# Fitting a minibinder to a DUF6457 protein

A surface of leucines, valines and exposed backbone, edged with arginines, poses a mixed chemical problem. A binder has to cover the greasy parts without stranding polar groups or crowding the main chain. The target here was a DUF6457 domain-containing protein from Micrococcales, and the starting design was an 88-residue helical minibinder. All structures and outcomes below are a structural model's predictions, plausible but untested.

Target sequence: MVGTDSAPEAQQPDPQPGGAPLVRWVEDLAAALDLEADVPLHELLDVTREVAHGVTRVAGPITTYLVGQAVARGMSAEEAIASVRRVLEEH

Starting binder: ESDIIEEFVKLFEELAELTDDDEEIEAFEEIGLTFYLAGQLIEQAEKEGKKDKKKKKKIIKIAKEAIKQAIEAFKEWLKEEKKEKKKS

Predicted complex (target, then binder):
């Protein structure tokens, strides 16, 4: 028995929030640190899907990471996502 | 720091090994949201952390942990999806 994996807690296959407890944790922490945590959920899901199909499946999460950086630097989420789509069209 | 880049490369490889089905990855929105939030928080910390390196390191550590836990949650979510598909 290898007890190092407490991940059994993940048997809570998402009872409710529609998101992992981790997303809520990160949002709560951002608020506590007075950081902006604006989450354009539907737009992010759409562009992630577009990238996963147009490039490769794991490119989706990497793209959302880069979009978050762009937003923190002052770009609107709309502008960042439009830029992703432009790059994708050239792919 | 370079630790974050190395961690992302490893997580990339783990994601690619978990499934060949792009729809399964898309369905687990928590990964995309966690990566987005990590990118936003880390960049904000970089902009503010020049004066307080301790706060910057704390935020980066928390973001890396959140990404690791999102990957673990995806692995468990994927197990449940495969069970449902076998039932049908």
């Amino acid at each position: 028995m290898v007890g190092t994996d407490s991940a059994p807690e993940a048997q809570q296959p998402d009872p409710q929030p529609g998101g992992a407890p981790l997303v809520r944790w990160v949002e709560d922490l951002a608020a506590a640190l007075d950081l902006e945590a604006d989450v354009p959920l539907h737009e992010l899901l759409d562009v992630t899907r577009e990238v996963a199909h147009g490039v490769t499946r794991v490119a989706g999460p990497i793209t959302t990471y880069l979009v978050g950086q762009a937003v923190a630097r002052g770009m609107s989420a709309e502008e960042a996502i439009a830029s992703v789509r432009r790059v994708l069209e050239e792919h | 720091e370079s630790d974050i880049i190395e961690e992302f490369v490893k997580l990339f490889e783990e994601l690619a090994e978990l499934t060949d089905d792009d729809e399964e990855i898309e369905a687990f929105e928590e990964i995309g949201l966690t990566f987005y939030l990590a990118g936003q928080l880390i960049e904000q910390a970089e902009k503010e952390g020049k004066k307080d390196k301790k706060k910057k390191k704390k935020i980066i550590k928390i973001a890396k942990e959140a990404i690791k836990q999102a990957i673990e949650a995806f692995k468990e979510w994927l197990k449940e999806e495969k069970k449902e598909k076998k039932k049908s």

The binder's second helix lay across the target, flanked by its first and third. Each round added mutations to the template, meaning the best design so far, and was judged against it.

## Round 1: I4M, A16W, E29Q, E76L

The binder with I to M at position 4, A to W at 16, E to Q at 29 and E to L at 76 was a comparable predicted hit to the template. W16 traded a backbone hydrogen bond to target R57 for contact with V58, while Q29 added a hydrogen bond to the backbone of target L45. M4 and L76 hardly engaged. The template stayed.

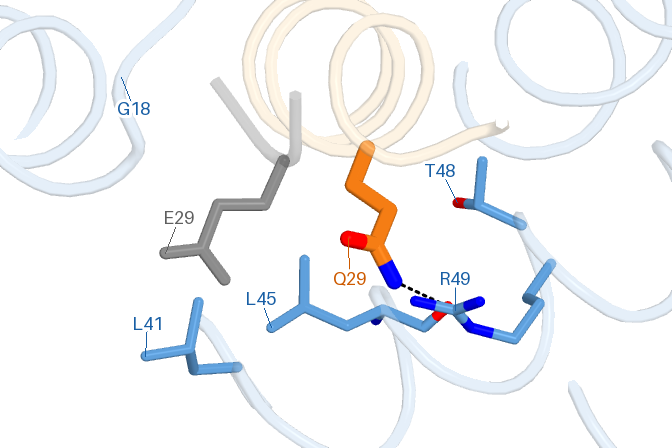
E to Q at position 29 near target L45, T48 and R49, with the old side chain gray, the new one orange and target residues blue. Here and below, any dashes link polar atoms that lie close in one sampled model; the description keeps to bonds found in a majority of the models.

## Round 2: F12Y, F35H, Q44K

After F to Y at position 12, F to H at 35 and Q to K at 44, the model predicted a loss in affinity. H35 still met target P61 and Y65, but a smaller, more polar ring may suit that patch less well. Y12 added contact with target P61, and K44 lost a hydrogen bond to the backbone of target E36. None was kept.

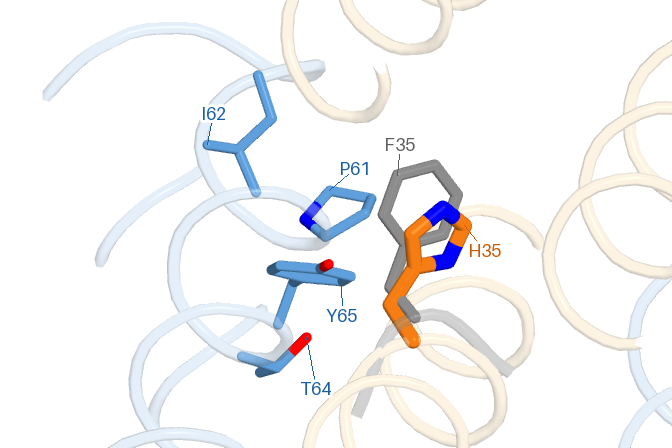
F to H at position 35, with target P61 and Y65.

## Round 3: F8R, I25V

The computed verdict on F to R at position 8 and I to V at 25 was reduced binding. R8 gained a hydrogen bond to target Y65, and V25 reached target R49, A52 and H53. Those gains did not explain the decline, and the pair was dropped.

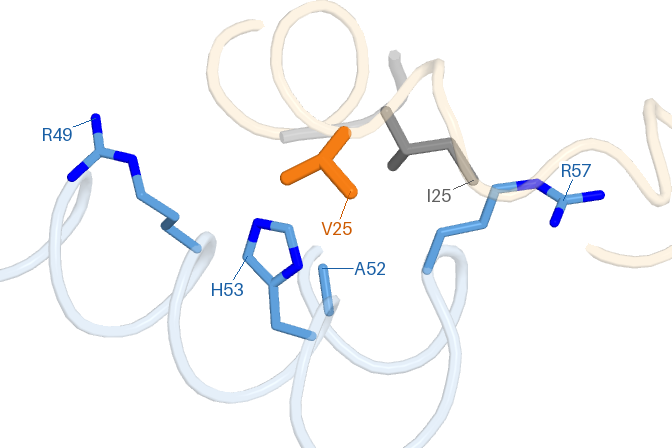
I to V at position 25, with target R49, A52, H53 and R57.

## Round 4: F8L, E30M

Under F to L at position 8 and E to M at 30, predicted binding was preserved. L8 let go of target Y65 while M30 found target L22, so one hydrophobic contact may have offset the other. The template was unchanged.

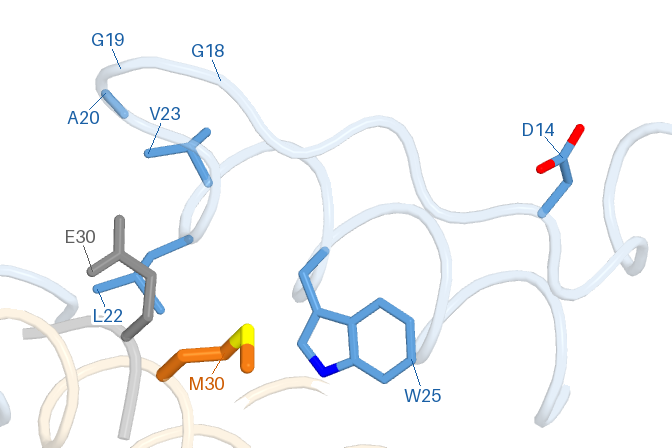
E to M at position 30, with target G19, A20 and L22.

## Round 5: I5E, F12A, Q40M, K58R

The predicted effect of I to E at position 5, F to A at 12, Q to M at 40 and K to R at 58 was an improvement. E5 reached target Y65, and A12 kept target V58 and I62 without a ring. M40 lay over target G68 as glutamine had, perhaps a better nonpolar cover for that shallow spot. R58 made no lasting contact. All four entered the template.

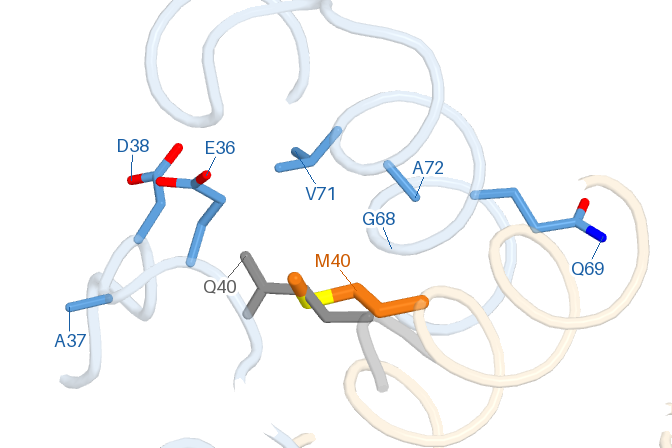
Q to M at position 40, with target G68, V71 and A72.

## Round 6: L15A, L33V, Y36F

With L to A at position 15, L to V at 33 and Y to F at 36, modelled binding appeared enhanced. F36 gave up a hydrogen bond to the backbone of target D38, but kept the target's V39, L44, T64, V67 and G68 and added V71. This largely nonpolar pocket evidently did not need the hydroxyl. V33 retained target L41, L44 and L45 while losing L22, and A15 shed only a glancing contact. All three were carried forward.

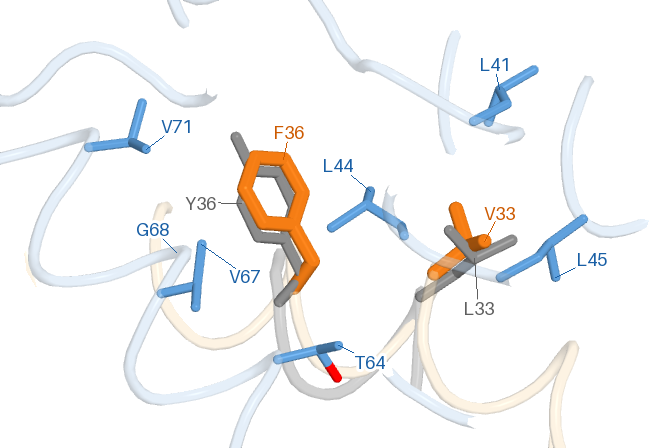
Y to F at position 36 and L to V at 33, with target L41, L44, L45 and V71.

## Round 7: E29Y, E30L, A38K

The binder with E to Y at position 29, E to L at 30 and A to K at 38 was a far weaker predicted hit. The model could not place it reliably, so explanations are tentative. Tyrosine removed E29's salt bridge with target R49, and lysine may have been too long for A38's seat against target Y65. E30 had touched target L45. The set was discarded.

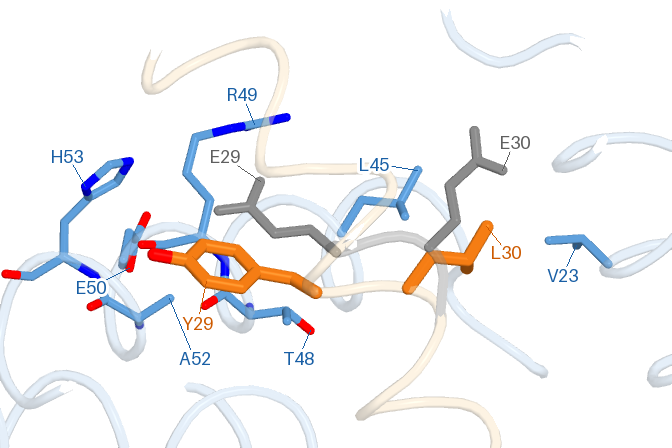
E to Y at position 29 and E to L at 30, laid onto the earlier pose near target L45 and R49.

## Round 8: I25M, A70S

After I to M at position 25 and A to S at 70, the binder showed a predicted gain in affinity. The longer, flexible M25 kept target R57 and also reached A52, while binder I31 settled against target P61. Position 70 stayed off the interface, making methionine the likelier contributor. Both joined the template.

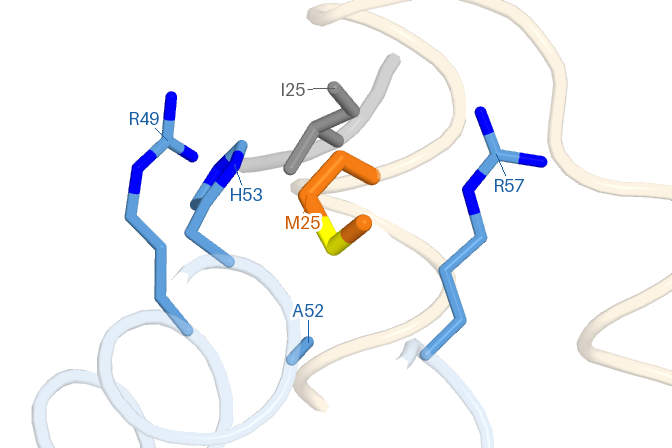
I to M at position 25, with target A52 and R57.

## Round 9: T34V, F35Y, G39D

The computed verdict on T to V at position 34, F to Y at 35 and G to D at 39 was sharply reduced binding. No trustworthy complex emerged. G39 had skimmed target Y65, G68 and Q69, where a charged side chain might not fit, though the new hydroxyl at 35 or the lost one at 34 could also have mattered. The template stood.

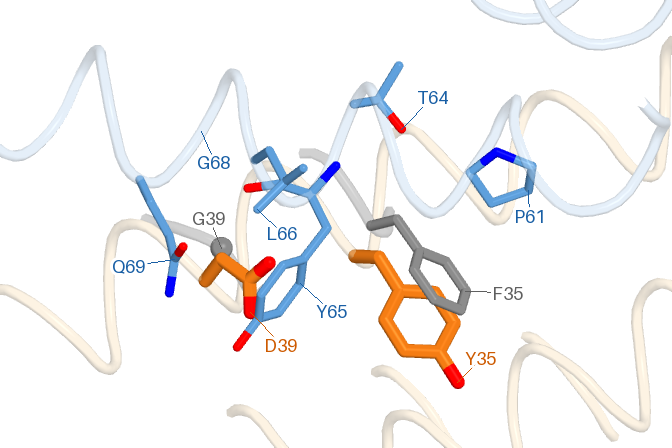
G to D at position 39 and F to Y at 35, laid onto the earlier pose near target P61, Y65 and G68.

## Round 10: E13D, D22A, F36A, A66G

Under E to D at position 13, D to A at 22, F to A at 36 and A to G at 66, predicted binding was impaired. A36 held only target L44 and T64, losing V39, P40, V67, G68 and V71. That emptied pocket was the likeliest cause, since D13 kept target V58 and the other two positions had little or no contact. Nothing was retained.

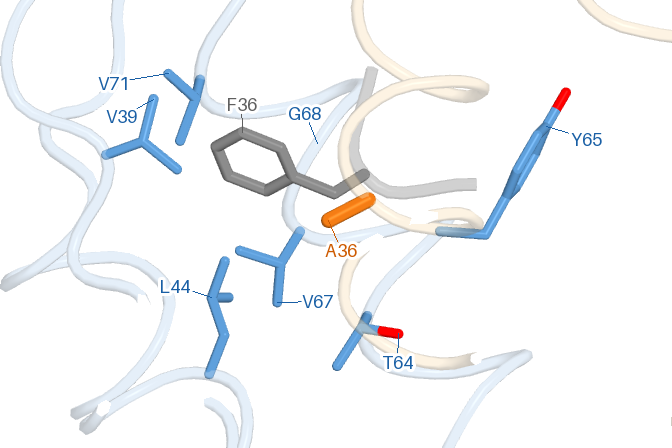
F to A at position 36, with target V39, L44, T64, V67 and V71.

## Round 11: V33S, L37V, A38P

The predicted effect of V to S at position 33, L to V at 37 and A to P at 38 was a large reduction in binding. The polar S33 lost target L41 and L44, and V37 exchanged target L29 for A30. P38 only brushed target Y65, and a mid-helix proline also breaks backbone hydrogen bonding. These were set aside.

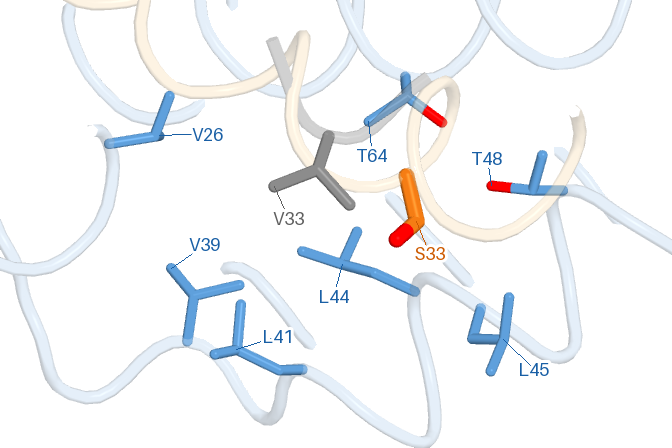
V to S at position 33, with target L41, L44 and L45.

## Round 12: G32N, G39Y, L41V

With G to N at position 32, G to Y at 39 and L to V at 41, modelled binding appeared greatly diminished. The binder's placement became uncertain. G32 had sat close enough to hydrogen-bond to target T64 through its backbone, so side chains on the two glycines may have pushed the helix away. L41 had touched target L33 and L35. The template remained.

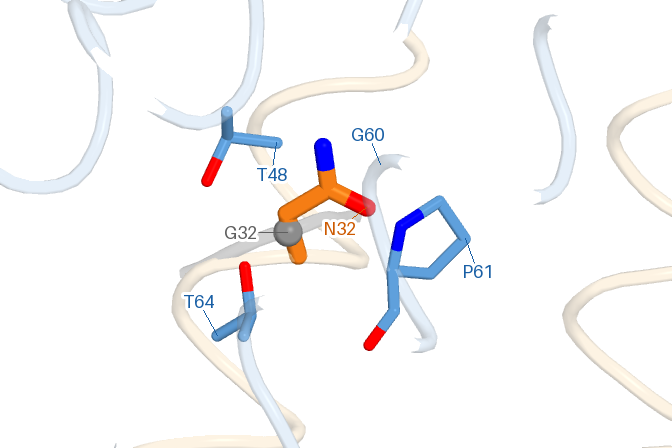
G to N at position 32, with target T48, P61 and T64.

## Round 13: E29V, I31F, M40R

The binder with E to V at position 29, I to F at 31 and M to R at 40 was a weaker predicted hit. V29 lost the salt bridge to target R49, although binder E26 formed one instead. F31 only grazed target P61, which isoleucine had rested against, and R40 brought a charge beside the nonpolar target V71 and A72. None went forward.

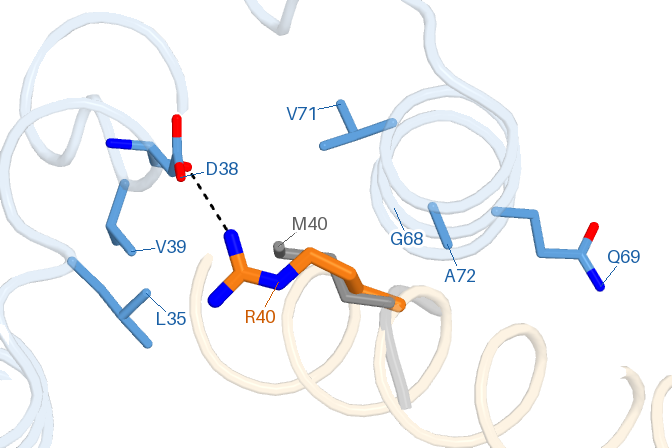
M to R at position 40, with target G68, V71 and A72.

## Round 14: F28W, M40Y, I42Y

After F to W at position 28, M to Y at 40 and I to Y at 42, predicted affinity fell. W28 and Y42 kept their partners, and Y40 added target L35, A37 and V71. However, binder E5 lost its hydrogen bonds to target Y65 and Q69, so the extra bulk may have shifted the fit. The template stayed.

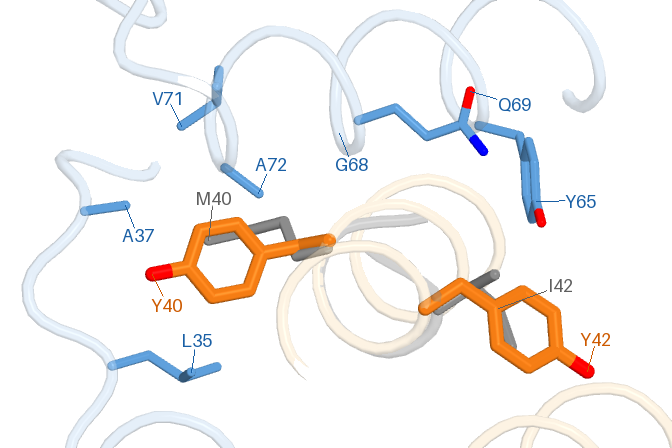
M to Y at position 40 and I to Y at 42, with the old binder laid onto the new pose near target L35, Y65 and V71.

## Round 15: L41G, Q69I

The computed verdict on L to G at position 41 and Q to I at 69 was improved binding. I69 met target A10 and W25, giving a previously idle position a hydrophobic role. G41 surrendered most of leucine's contact, while binder T19 and T34 gained hydrogen bonds to target R57 and W25, respectively. Both mutations were adopted.

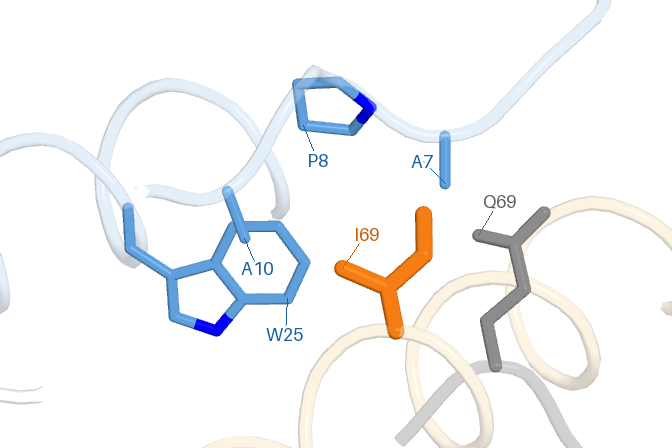
Q to I at position 69, with target A10 and W25.

## Round 16: E13R, F35E, F74M

Under E to R at position 13, F to E at 35 and F to M at 74, predicted binding was severely impaired. E35 stayed against target P61 and Y65, probably paying to bury a charge where a ring had been. R13 lost target V58, while M74 reached target V58 and P61. All three were dropped.

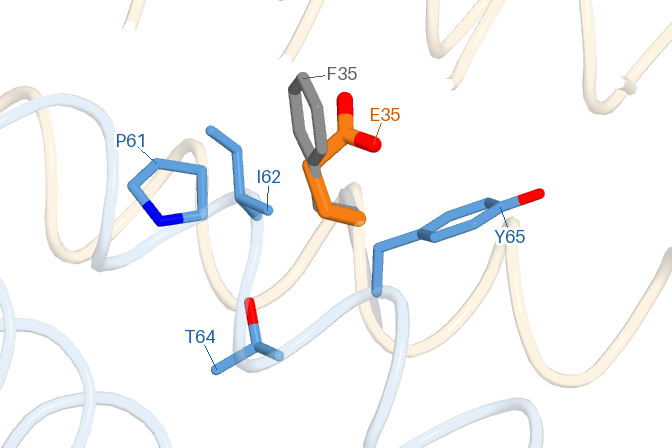
F to E at position 35, with target P61 and Y65.

## Round 17: T19V, I31L, Q44K

The predicted effect of T to V at position 19, I to L at 31 and Q to K at 44 was an improvement. V19 kept its backbone hydrogen bond to target R57 and replaced the side-chain one with packing. L31 held target P61, and K44 hydrogen-bonded to the backbone of target D34. K44 had also featured in round 2's decline, so its value may depend on context. This became the template.

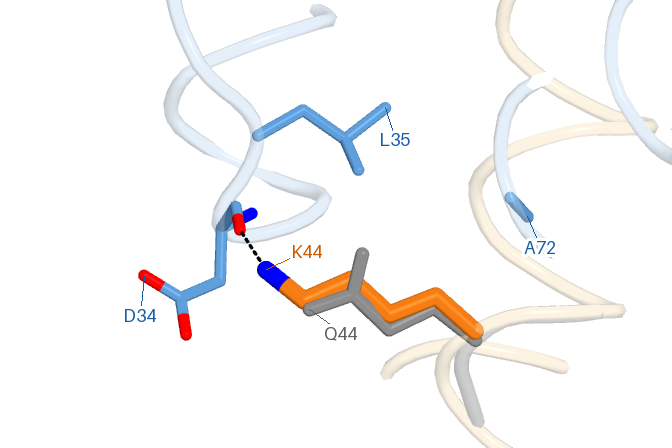
Q to K at position 44, with target D34, L35 and A72.

## Round 18: E29Y, G32H, V33G

With E to Y at position 29, G to H at 32 and V to G at 33, modelled binding appeared much diminished. H32 reached target L41, L44 and L45 but lost the backbone hydrogen bond to T64. G33 largely abandoned those leucines, and Y29 forfeited the salt bridge to target R49. Histidine's new contacts apparently could not compensate, and the set was discarded.

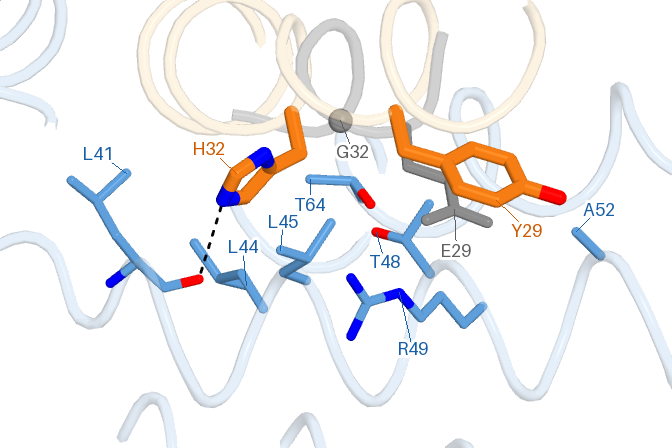
E to Y at position 29 and G to H at 32, with target L41, L45, R49 and T64.

## Round 19: A16V, I42R

The binder with A to V at position 16 and I to R at 42 was a comparable predicted hit. V16 kept alanine's contacts with target R57. R42 loosened its hold on target Y65, but binder E5 and F8 picked that residue up, perhaps balancing the loss. The template was unchanged.

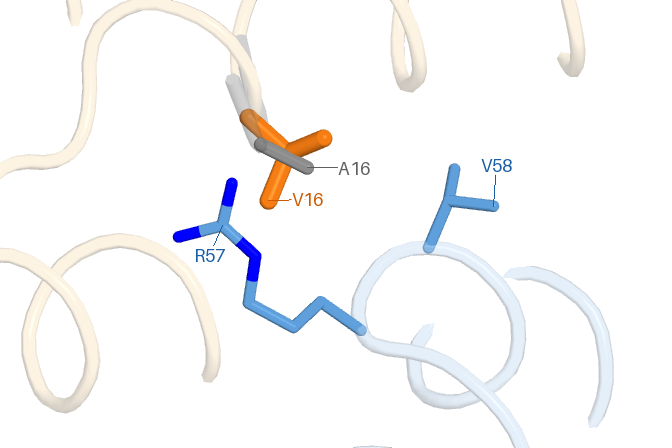
A to V at position 16, with target R57 and V58.

## What this target wants

The best design came from round 17 and combined the mutations of rounds 5, 6, 8, 15 and 17. Its predicted binding was far better than the starting design's, with a confidently modelled interface.

Final binder: ESDIEEEFVKLAEEAAELVDDDEEMEAFEELGVTFFLAGMGIEKAEKEGKKDKKKKKRIIKIAKEAIKISIEAFKEWLKEEKKEKKKS

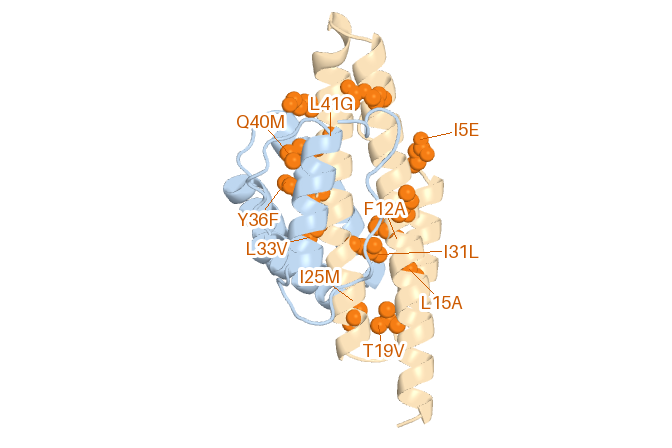
The final complex, with the target pale blue, the binder pale orange and side chains that differ from the start as orange spheres.

Because mutations came in groups, preferences at single positions are inferences. The predictions favored a nonpolar, closely fitted second helix on the binder. F35 covered target P61 and Y65, F36 filled the pocket around target L44 and V67, and V33 met target L41 and L45. Flexible methionines suited 25 and 40, and an aliphatic side chain suited 31. Small residues were favored at 32, 38 and 39, where the helix ran close to the target.

Around that core, the best design used the backbone at 16 and 19 to hold target R57, E29 and E43 to pair with target R49 and R73, and K44 to reach the backbone of target D34.

The predictions argued against side chains at 32 or 39, lysine or proline at 38, polar groups at 35, serine or glycine at 33, alanine at 36, tyrosine at 29, and arginine or tyrosine at 40. Added bulk and extra contacts were not, on their own, a guide to better predicted binding.